Interviewer: The target is a DUF3263 domain-containing protein from Rhodococcus, or possibly one domain of it: MHLRLVPPPEDPKPTPPRPAPDLGWVRRSLGWCDLLRRERSLTGTEQALVVYAIEWAPYGGADAESVFVKFGVHRSKFLHMVQAAMTPRSTEPRRFTAVKAGLCQELLHAWQPSPDQASYGM

The starting design is an antibody Fv: VH: QVQLQQSGAELARPGASVKLSCKASGYFLTLIIINWVKQRTGQGLEWIGEIFLLWDKTYYNEKFKGKATLTADKSSSTAYMQLSSLTSEDSAVYFCTRDVWPFDSSLNLNDYWGQGTLVTVSA VL: QAVVTQESALTTSPGETVTLTCRSSTGAVEDGPEANWVQEKPDHLFTGLIGGRNKRAPGVPARFSGSLIGDKAALTITGAQTEDEAIYFCALSGDEATVFGGGTKLTVL

Predicted complex (target, then binder):
């Protein structure tokens, strides 16, 4: 059962603001993405997906039209492709898997649309 | 200069707990991973575990699960290791060492080591 | 868990080239980043030498180099010096654990 069938607590207020990634975060994340590529933890194609996701993270992600023009897929499919790109290889150092997991979580969080007036319940 | 400053020697009785600290200098926006290593007299090095300061993520050597607990205070760049239910087997020098992932160079693994903390467990 | 094996001791002479090896019981080392190498001198003086893809840590002399030889990680000292007499550990980091080798005591006569 979802929130839509049960009215949320009164006024569906937006989720409290979260700090948006800043330019420092972008520079750091691009650096780690580049390092993962140099270490062959990412393919060139995977790097391209993640770089696009990083560059748009400060703005809440790119809109669906921009994603479609760039990659030919819906926004949700693009984010699935980013998750797949950040899936650990079968065997690789923990520091690579930890960076992939941490950065992927930050990207998906930054790309989530704000709930329109949704309650704090999920 | 980057340094890892460890807390002082500990003398404890069997069954007690101790909490060691490792302060990393620096406030750079880099990935810093603090590893903890055990060295008993005349023996090699045993990896206990590591903590990723940025994401507060821990990994443990299976041998030390239940014995060691790793935590961190990101605001002070300090990592902690608690050793519980001490026995004479826990008497050793404990080191922290760091892995750093700078943006413009390769990975630096275990490049700096703390001075070590002696833990002595005696009846 | 994995066992990391190193030569227990090696002897060389000043100016000679010596290679230390590091092998994992669970597979070939080339499946991930290069092993990292650490030097221990008396009084628990640990210094990181090699990490990542064979990168020397800052201040480490150029005579130290890391490589892969077959299924092993290798630390080569080209033109050994008397001050290189020390114990050398390798560490291999997998997806679940880091394992140190037993250490190689290098004697430089």
């Amino acid at each position: 059962m979802h929130l839509r069938l049960v009215p949320p607590p009164e006024d569906p207020k937006p989720t409290p603001p979260r700090p948006a990634p800043d330019l420092g975060w972008v520079r750091r994340s691009l650096g780690w993405c580049d390092l993962l590529r140099r270490e062959r933890s990412l393919t060139g194609t995977e790097q391209a997906l993640v770089v696009y996701a990083i560059e748009w993270a400060p703005y809440g992600g790119a809109d669906a039209e921009s994603v479609f023009v760039k990659f030919g897929v819906h926004r949700s499919k693009f984010l699935h492709m980013v998750q797949a790109a950040m899936t650990p290889r079968s065997t690789e150092p923990r520091r690579f898997t930890a960076v992939k997991a941490g950065l992927c979580q930050e990207l998906l969080h930054a790309w989530q649309p704000s709930p329109d007036q949704a309650s704090y319940g999920m | 200069q980057v340094q890892l400053q460890q807390s002082g020697a500990e003398l404890a009785r069997p069954g007690a707990s101790v909490k060691l600290s490792c302060k990393a200098s620096g406030y750079f926006l880099t990935l810093i991973i603090i590893n903890w290593v055990k060295q008993r007299t005349g023996q090699g090095l045993e990896w206990i575990g590591e903590i990723f300061l940025l994401w507060d993520k821990t990994y443990y050597n299976e041998k030390f699960k239940g014995k060691a607990t790793l935590t961190a205070d990101k605001s002070s760049s300090t990592a902690y290791m608690q050793l519980s239910s001490l026995t004479s087997e826990d008497s050793a020098v404990y080191f922290c060492t760091r892995d750093v992932w700078p943006f413009d160079s390769s990975l630096n693994l275990n490049d700096y080591w703390g001075q070590g903390t002696l833990v002595t467990v005696s009846a | 868990q994995a066992v990391v094996t190193q030569e227990s001791a090696l002897t060389t002479s000043p100016g000679e080239t010596v290679t230390l090896t590091c092998r994992s019981s669970t597979g070939a080392v080339e499946d991930g980043p290069e092993a990292n190498w650490v030097q221990e001198k008396p009084d628990h003086l640990f210094t990181g030498l090699i990490g990542g893809r064979n990168k020397r840590a800052p201040g480490v002399p150029a005579r130290f180099s890391g490589s892969l030889i077959g299924d092993k990680a290798a630390l080569t000292i080209t033109g050994a010096q008397t001050e290189d007499e020390a114990i050398y550990f390798c560490a291999l980091s997998g997806d679940e654990a880091t394992v140190f080798g037993g250490g190689t005591k290098l004697t430089v006569l």

How does it sit?

Designer: Mostly against helices. Numbering each chain sequentially, VH W101 lies against target W32, L35, R95, F96 and V99. The VH CDR-H2 loop covers target A98, while VH E50 and the VL CDR-L3 loop meet target R94. All structures and binding effects here are computed, not measured.

Interviewer: What happens with VH L54M and VL T98I?

Designer: VH L54 grazes target W32, and VL T98 hydrogen-bonds to target R94. The pair is predicted to weaken binding greatly, and no reliable pose emerges. Isoleucine lacks threonine's hydroxyl, a plausible cause, though the methionine may contribute.

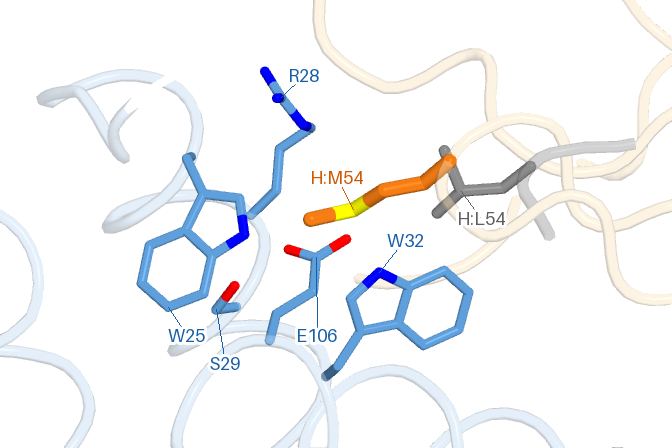
VH L54M near target W32 and R28, with the old side chain gray, the new one orange and target residues blue. Each close-up shows one of several predicted models, with close polar atoms joined by dashes; the text goes by what most predictions agree on, which may be fewer bonds.

Interviewer: And VH W101L with VL A97G?

Designer: VH W101 covers the hydrophobic patch around target W32, and the VL A97 backbone bonds to target R94. Predicted affinity falls sharply, leaving the pose uncertain. Leucine may underfill the patch, or glycine may loosen its loop.

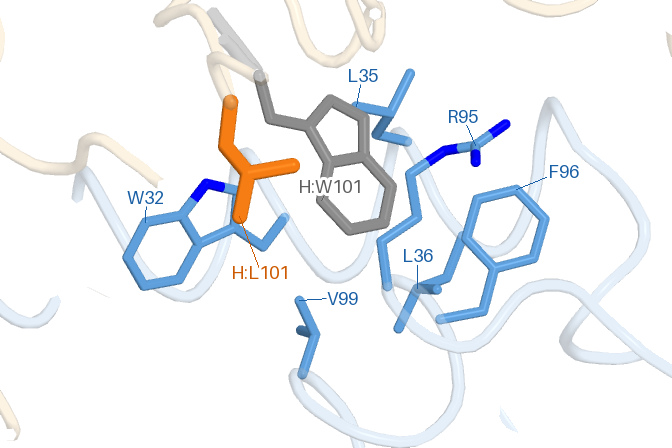
VH W101L on the earlier design's pose, near target W32, L35 and F96.

Interviewer: What about VH L31I, VH F103P and VL G94T?

Designer: VH L31 touches target W32, VH F103 touches target R28, G31 and W32, and the VL G94 backbone bonds to target R94. Predicted affinity is about unchanged, so the starting design remains the current lead. Most contacts survive. Proline loses target R28 and VH L107 leaves target R95, perhaps offset by a new hydrogen bond from VH Y59 to the target R94 backbone.

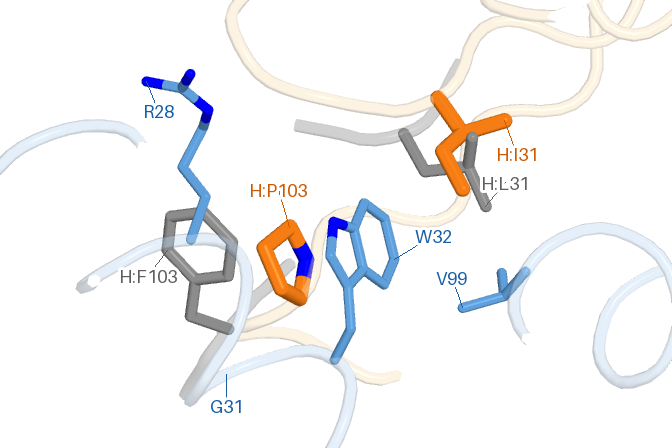
VH F103P and L31I beside target R28, G31 and W32.

Interviewer: Suppose VL G94T comes with VH D56S and VL D95S?

Designer: VL G94 has that backbone bond, VH D56 has no stable contact, and VL D95 brushes target S90, E92 and R94. This variant is predicted to bind better and becomes the current lead. Contacts hardly change and don't explain the gain, although removing negative charge near target E92 might ease repulsion.

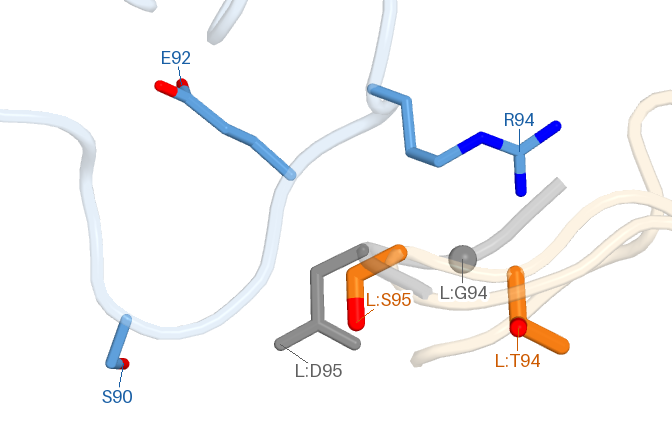
VL D95S and G94T near target S90, E92 and R94.

Interviewer: How do VH W101F and VH N108V fare?

Designer: VH W101 occupies the hydrophobic patch, and VH N108 skims target R95. Predicted affinity rises, and both replacements carry forward. Phenylalanine reaches the same residues as tryptophan, valine makes no lasting contact, and VL R53 gains a salt bridge to target E39. The smaller ring may fit more comfortably, but neither replacement can be credited alone.

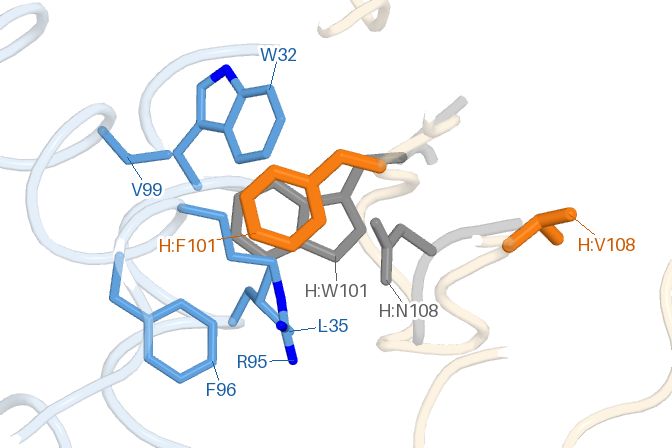
VH W101F and N108V with target W32, L35, R95 and F96.

Interviewer: What about VH K57R and VL A97D?

Designer: VH K57 rests on target A98, and the VL A97 backbone bonds to target R94. The variant is predicted to bind worse. Yet that bond persists, arginine also reaches target A101, and the VH S106 backbone gains a bond to target R95, so the contacts don't explain the decline.

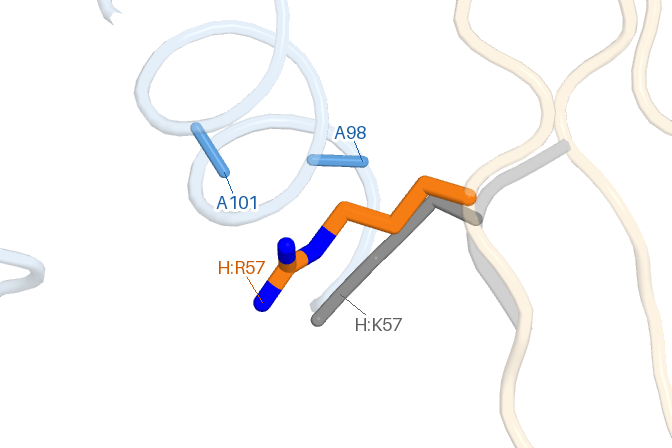
VH K57R beside target A98 and A101.

Interviewer: And VH F52L, W55R and Y59W together?

Designer: All three original residues touch target A98. VH W55 also meets target V99 and G102 and hydrogen-bonds to target E106, while VH Y59 lies against target R94. The combination is predicted to be severely damaging, with no dependable pose. Reshaping this aromatic cluster probably spoils its fit against the helix.

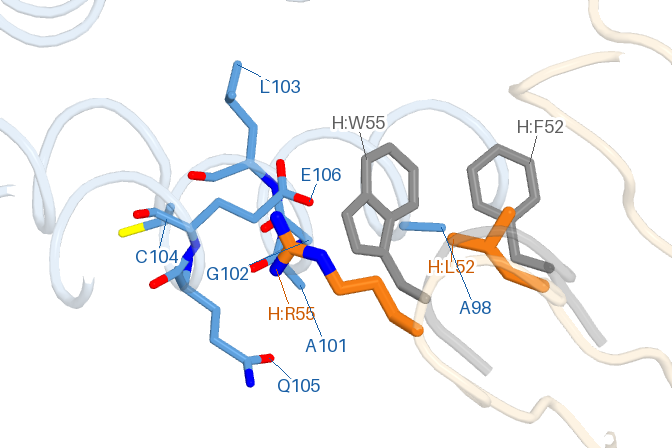
VH W55R and F52L on the earlier design's pose, near target A98, G102 and E106.

Interviewer: What comes of VH E50Y, VH F101Y and VL E34W?

Designer: VH E50 forms a salt bridge with target R94, and VH F101 fills the hydrophobic patch. VL E34 touches target P93 and pairs with target R95. Predicted affinity drops steeply, and the pose is unresolved. Lost charge pairing, added bulk or a buried hydroxyl could each contribute.

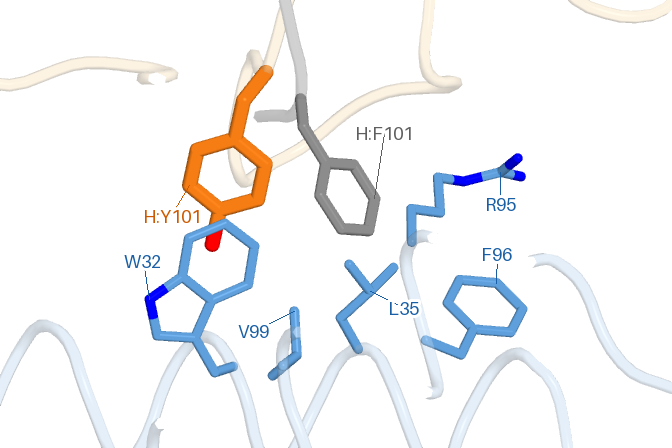
VH F101Y on the earlier design's pose, among target W32, L35, F96 and V99.

Interviewer: And VH E50Y with VH Y59N?

Designer: Both original residues engage target R94, and VH Y59 also hydrogen-bonds to the target A98 backbone. This variant is predicted to bind far worse and cannot be placed reliably. Target R94 likely loses both a countercharge and a supporting ring.

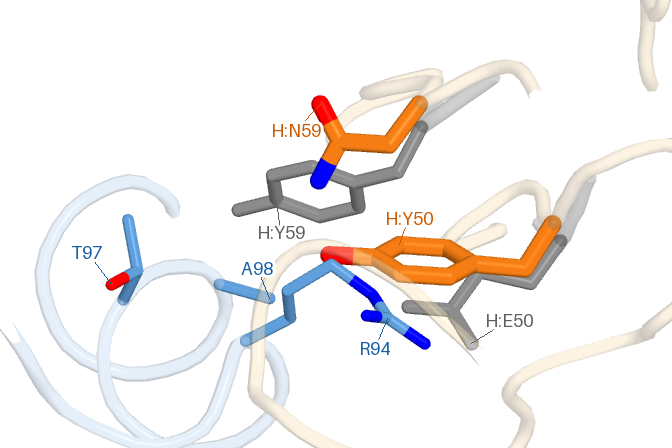
VH Y59N and E50Y on the earlier design's pose, near target R94, T97 and A98.

Interviewer: What if VH E50Y accompanies VH D104E?

Designer: VH E50 supplies the salt bridge, whereas VH D104 only grazes target R38. The pair is predicted to weaken binding greatly, again without a clear pose. VH E50Y recurs in these steep losses, suggesting that target R94 needs its acidic partner.

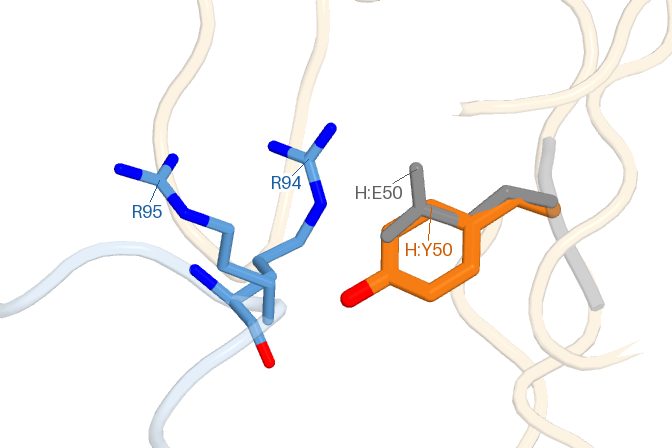
VH E50Y on the earlier design's pose, beside target R94 and R95.

Interviewer: How about VH Y59R, D104A and S105N?

Designer: VH Y59 holds target R94 and A98, VH D104 brushes target R38, and VH S105 skims target L35, R38 and E39. Predicted affinity falls a long way, with no trustworthy pose. An arginine beside target R94 may repel it, though the other replacements could matter too.

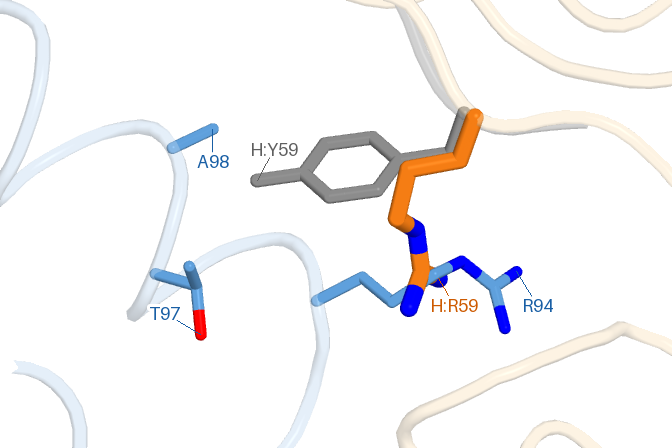
VH Y59R on the earlier design's pose, near target R94, T97 and A98.

Interviewer: And VH F52K with VH S105N?

Designer: VH F52 lies on target A98, and VH S105 has those glancing contacts. Together the replacements are predicted to be very damaging, and no convincing pose results. Lysine may be a poor substitute for a ring near target R94 and R95. However, VH S105N appears in both this loss and the previous one.

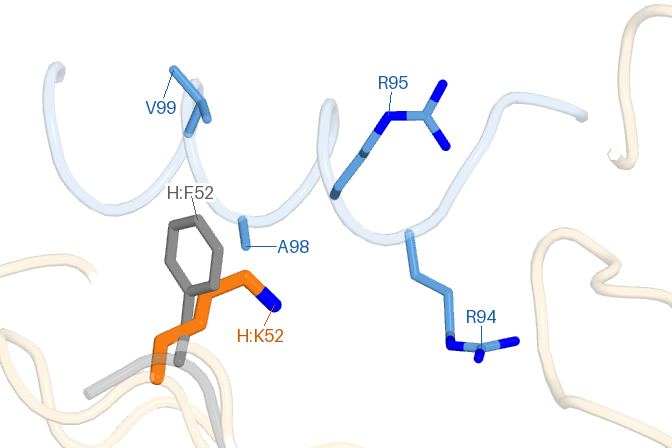
VH F52K on the earlier design's pose, near target R94, R95 and A98.

Interviewer: What about VH K57I, VL G32F and VL E34N?

Designer: VH K57 touches target A98, VL G32 has no stable contact, and VL E34 meets target P93 and pairs with target R95. The set is predicted to strengthen binding and joins the current lead. Isoleucine covers target A98 and A101, plausibly suiting their nonpolar methyl groups. Neither new VL residue holds a contact, so that salt bridge appears dispensable.

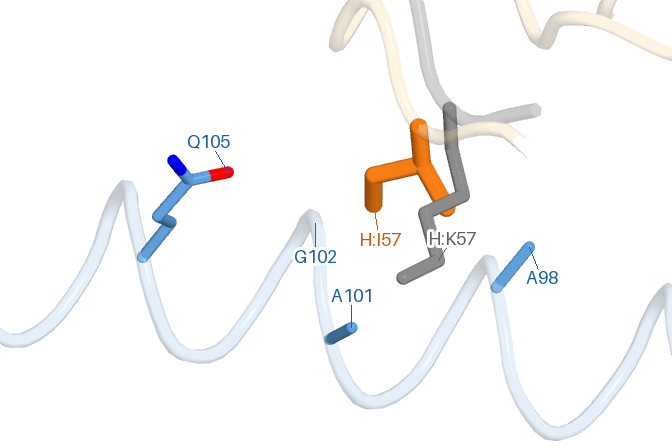
VH K57I beside target A98 and A101.

Interviewer: And VH F52Y with VH D104E?

Designer: VH F52 now rests on target R95 and A98, while VH D104 grazes target R38. Predicted affinity rises, making this variant the current lead. Tyrosine keeps the ring's contacts, and the VH E104 backbone hydrogen-bonds to target R38. Either replacement may help, and the result casts further suspicion on VH E50Y in its earlier pairing with VH D104E.

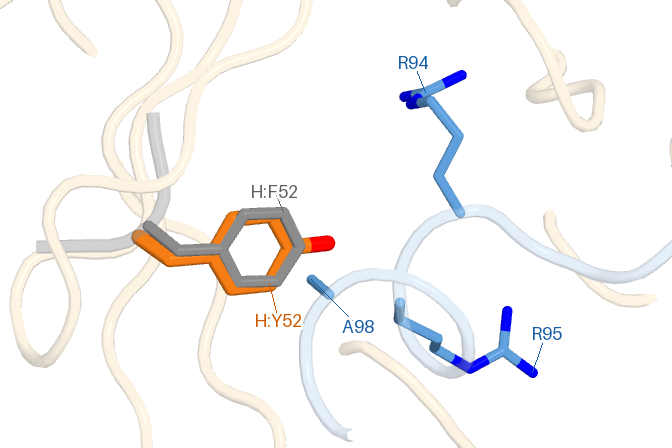
VH F52Y with target R94, R95 and A98.

Interviewer: What do VH I57V, VH S106Y and VL R53Y do?

Designer: VH I57 covers target A98 and A101. VH S106 touches and hydrogen-bonds to target E39, and its backbone bonds to target R95. VL R53 now only brushes target E39. The variant is predicted to bind worse. Valine loses target A101, VH Y106 still touches target E39 but loses both bonds, and VL Y53 holds no contact. The VH E104 bond also disappears, so the bulky VH tyrosine may be displacing its loop.

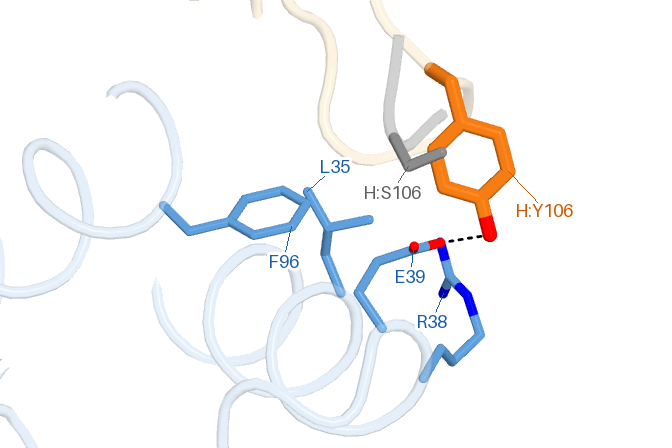
VH S106Y near target L35, R38, E39 and F96.

Interviewer: Which design comes out best?

Designer: The one carrying VH F52Y, D56S, K57I, W101F, D104E and N108V, with VL G32F, E34N, G94T and D95S. It has a confidently modelled interface and is predicted to bind far better than the start: VH: QVQLQQSGAELARPGASVKLSCKASGYFLTLIIINWVKQRTGQGLEWIGEIYLLWSITYYNEKFKGKATLTADKSSSTAYMQLSSLTSEDSAVYFCTRDVFPFESSLVLNDYWGQGTLVTVSA VL: QAVVTQESALTTSPGETVTLTCRSSTGAVEDFPNANWVQEKPDHLFTGLIGGRNKRAPGVPARFSGSLIGDKAALTITGAQTEDEAIYFCALSTSEATVFGGGTKLTVL

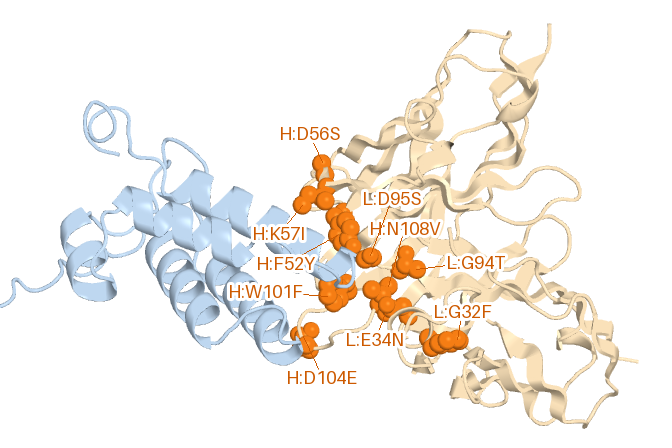
The final complex, with the target pale blue, the binder pale orange and side chains that differ from the start as orange spheres.

Interviewer: So what does this target want from a binder?

Designer: Because the replacements come in groups, single-position lessons are inferences. The predictions favor surrounding target R94 with acidic VH E50, aromatic VH W47 and Y59, and hydrogen bonds from VL T94, A97 and T98. Around target A98, they favor rings at VH 52 and 55 and nonpolar isoleucine at VH 57. The target W32 patch suits phenylalanine at VH 101, and target E39 suits small, polar VH S106.

They disfavor trading VH E50 for tyrosine, putting positive charge in place of the rings at VH 52, 55 or 59, shrinking VH 101 to leucine, or adding bulk at VH 106.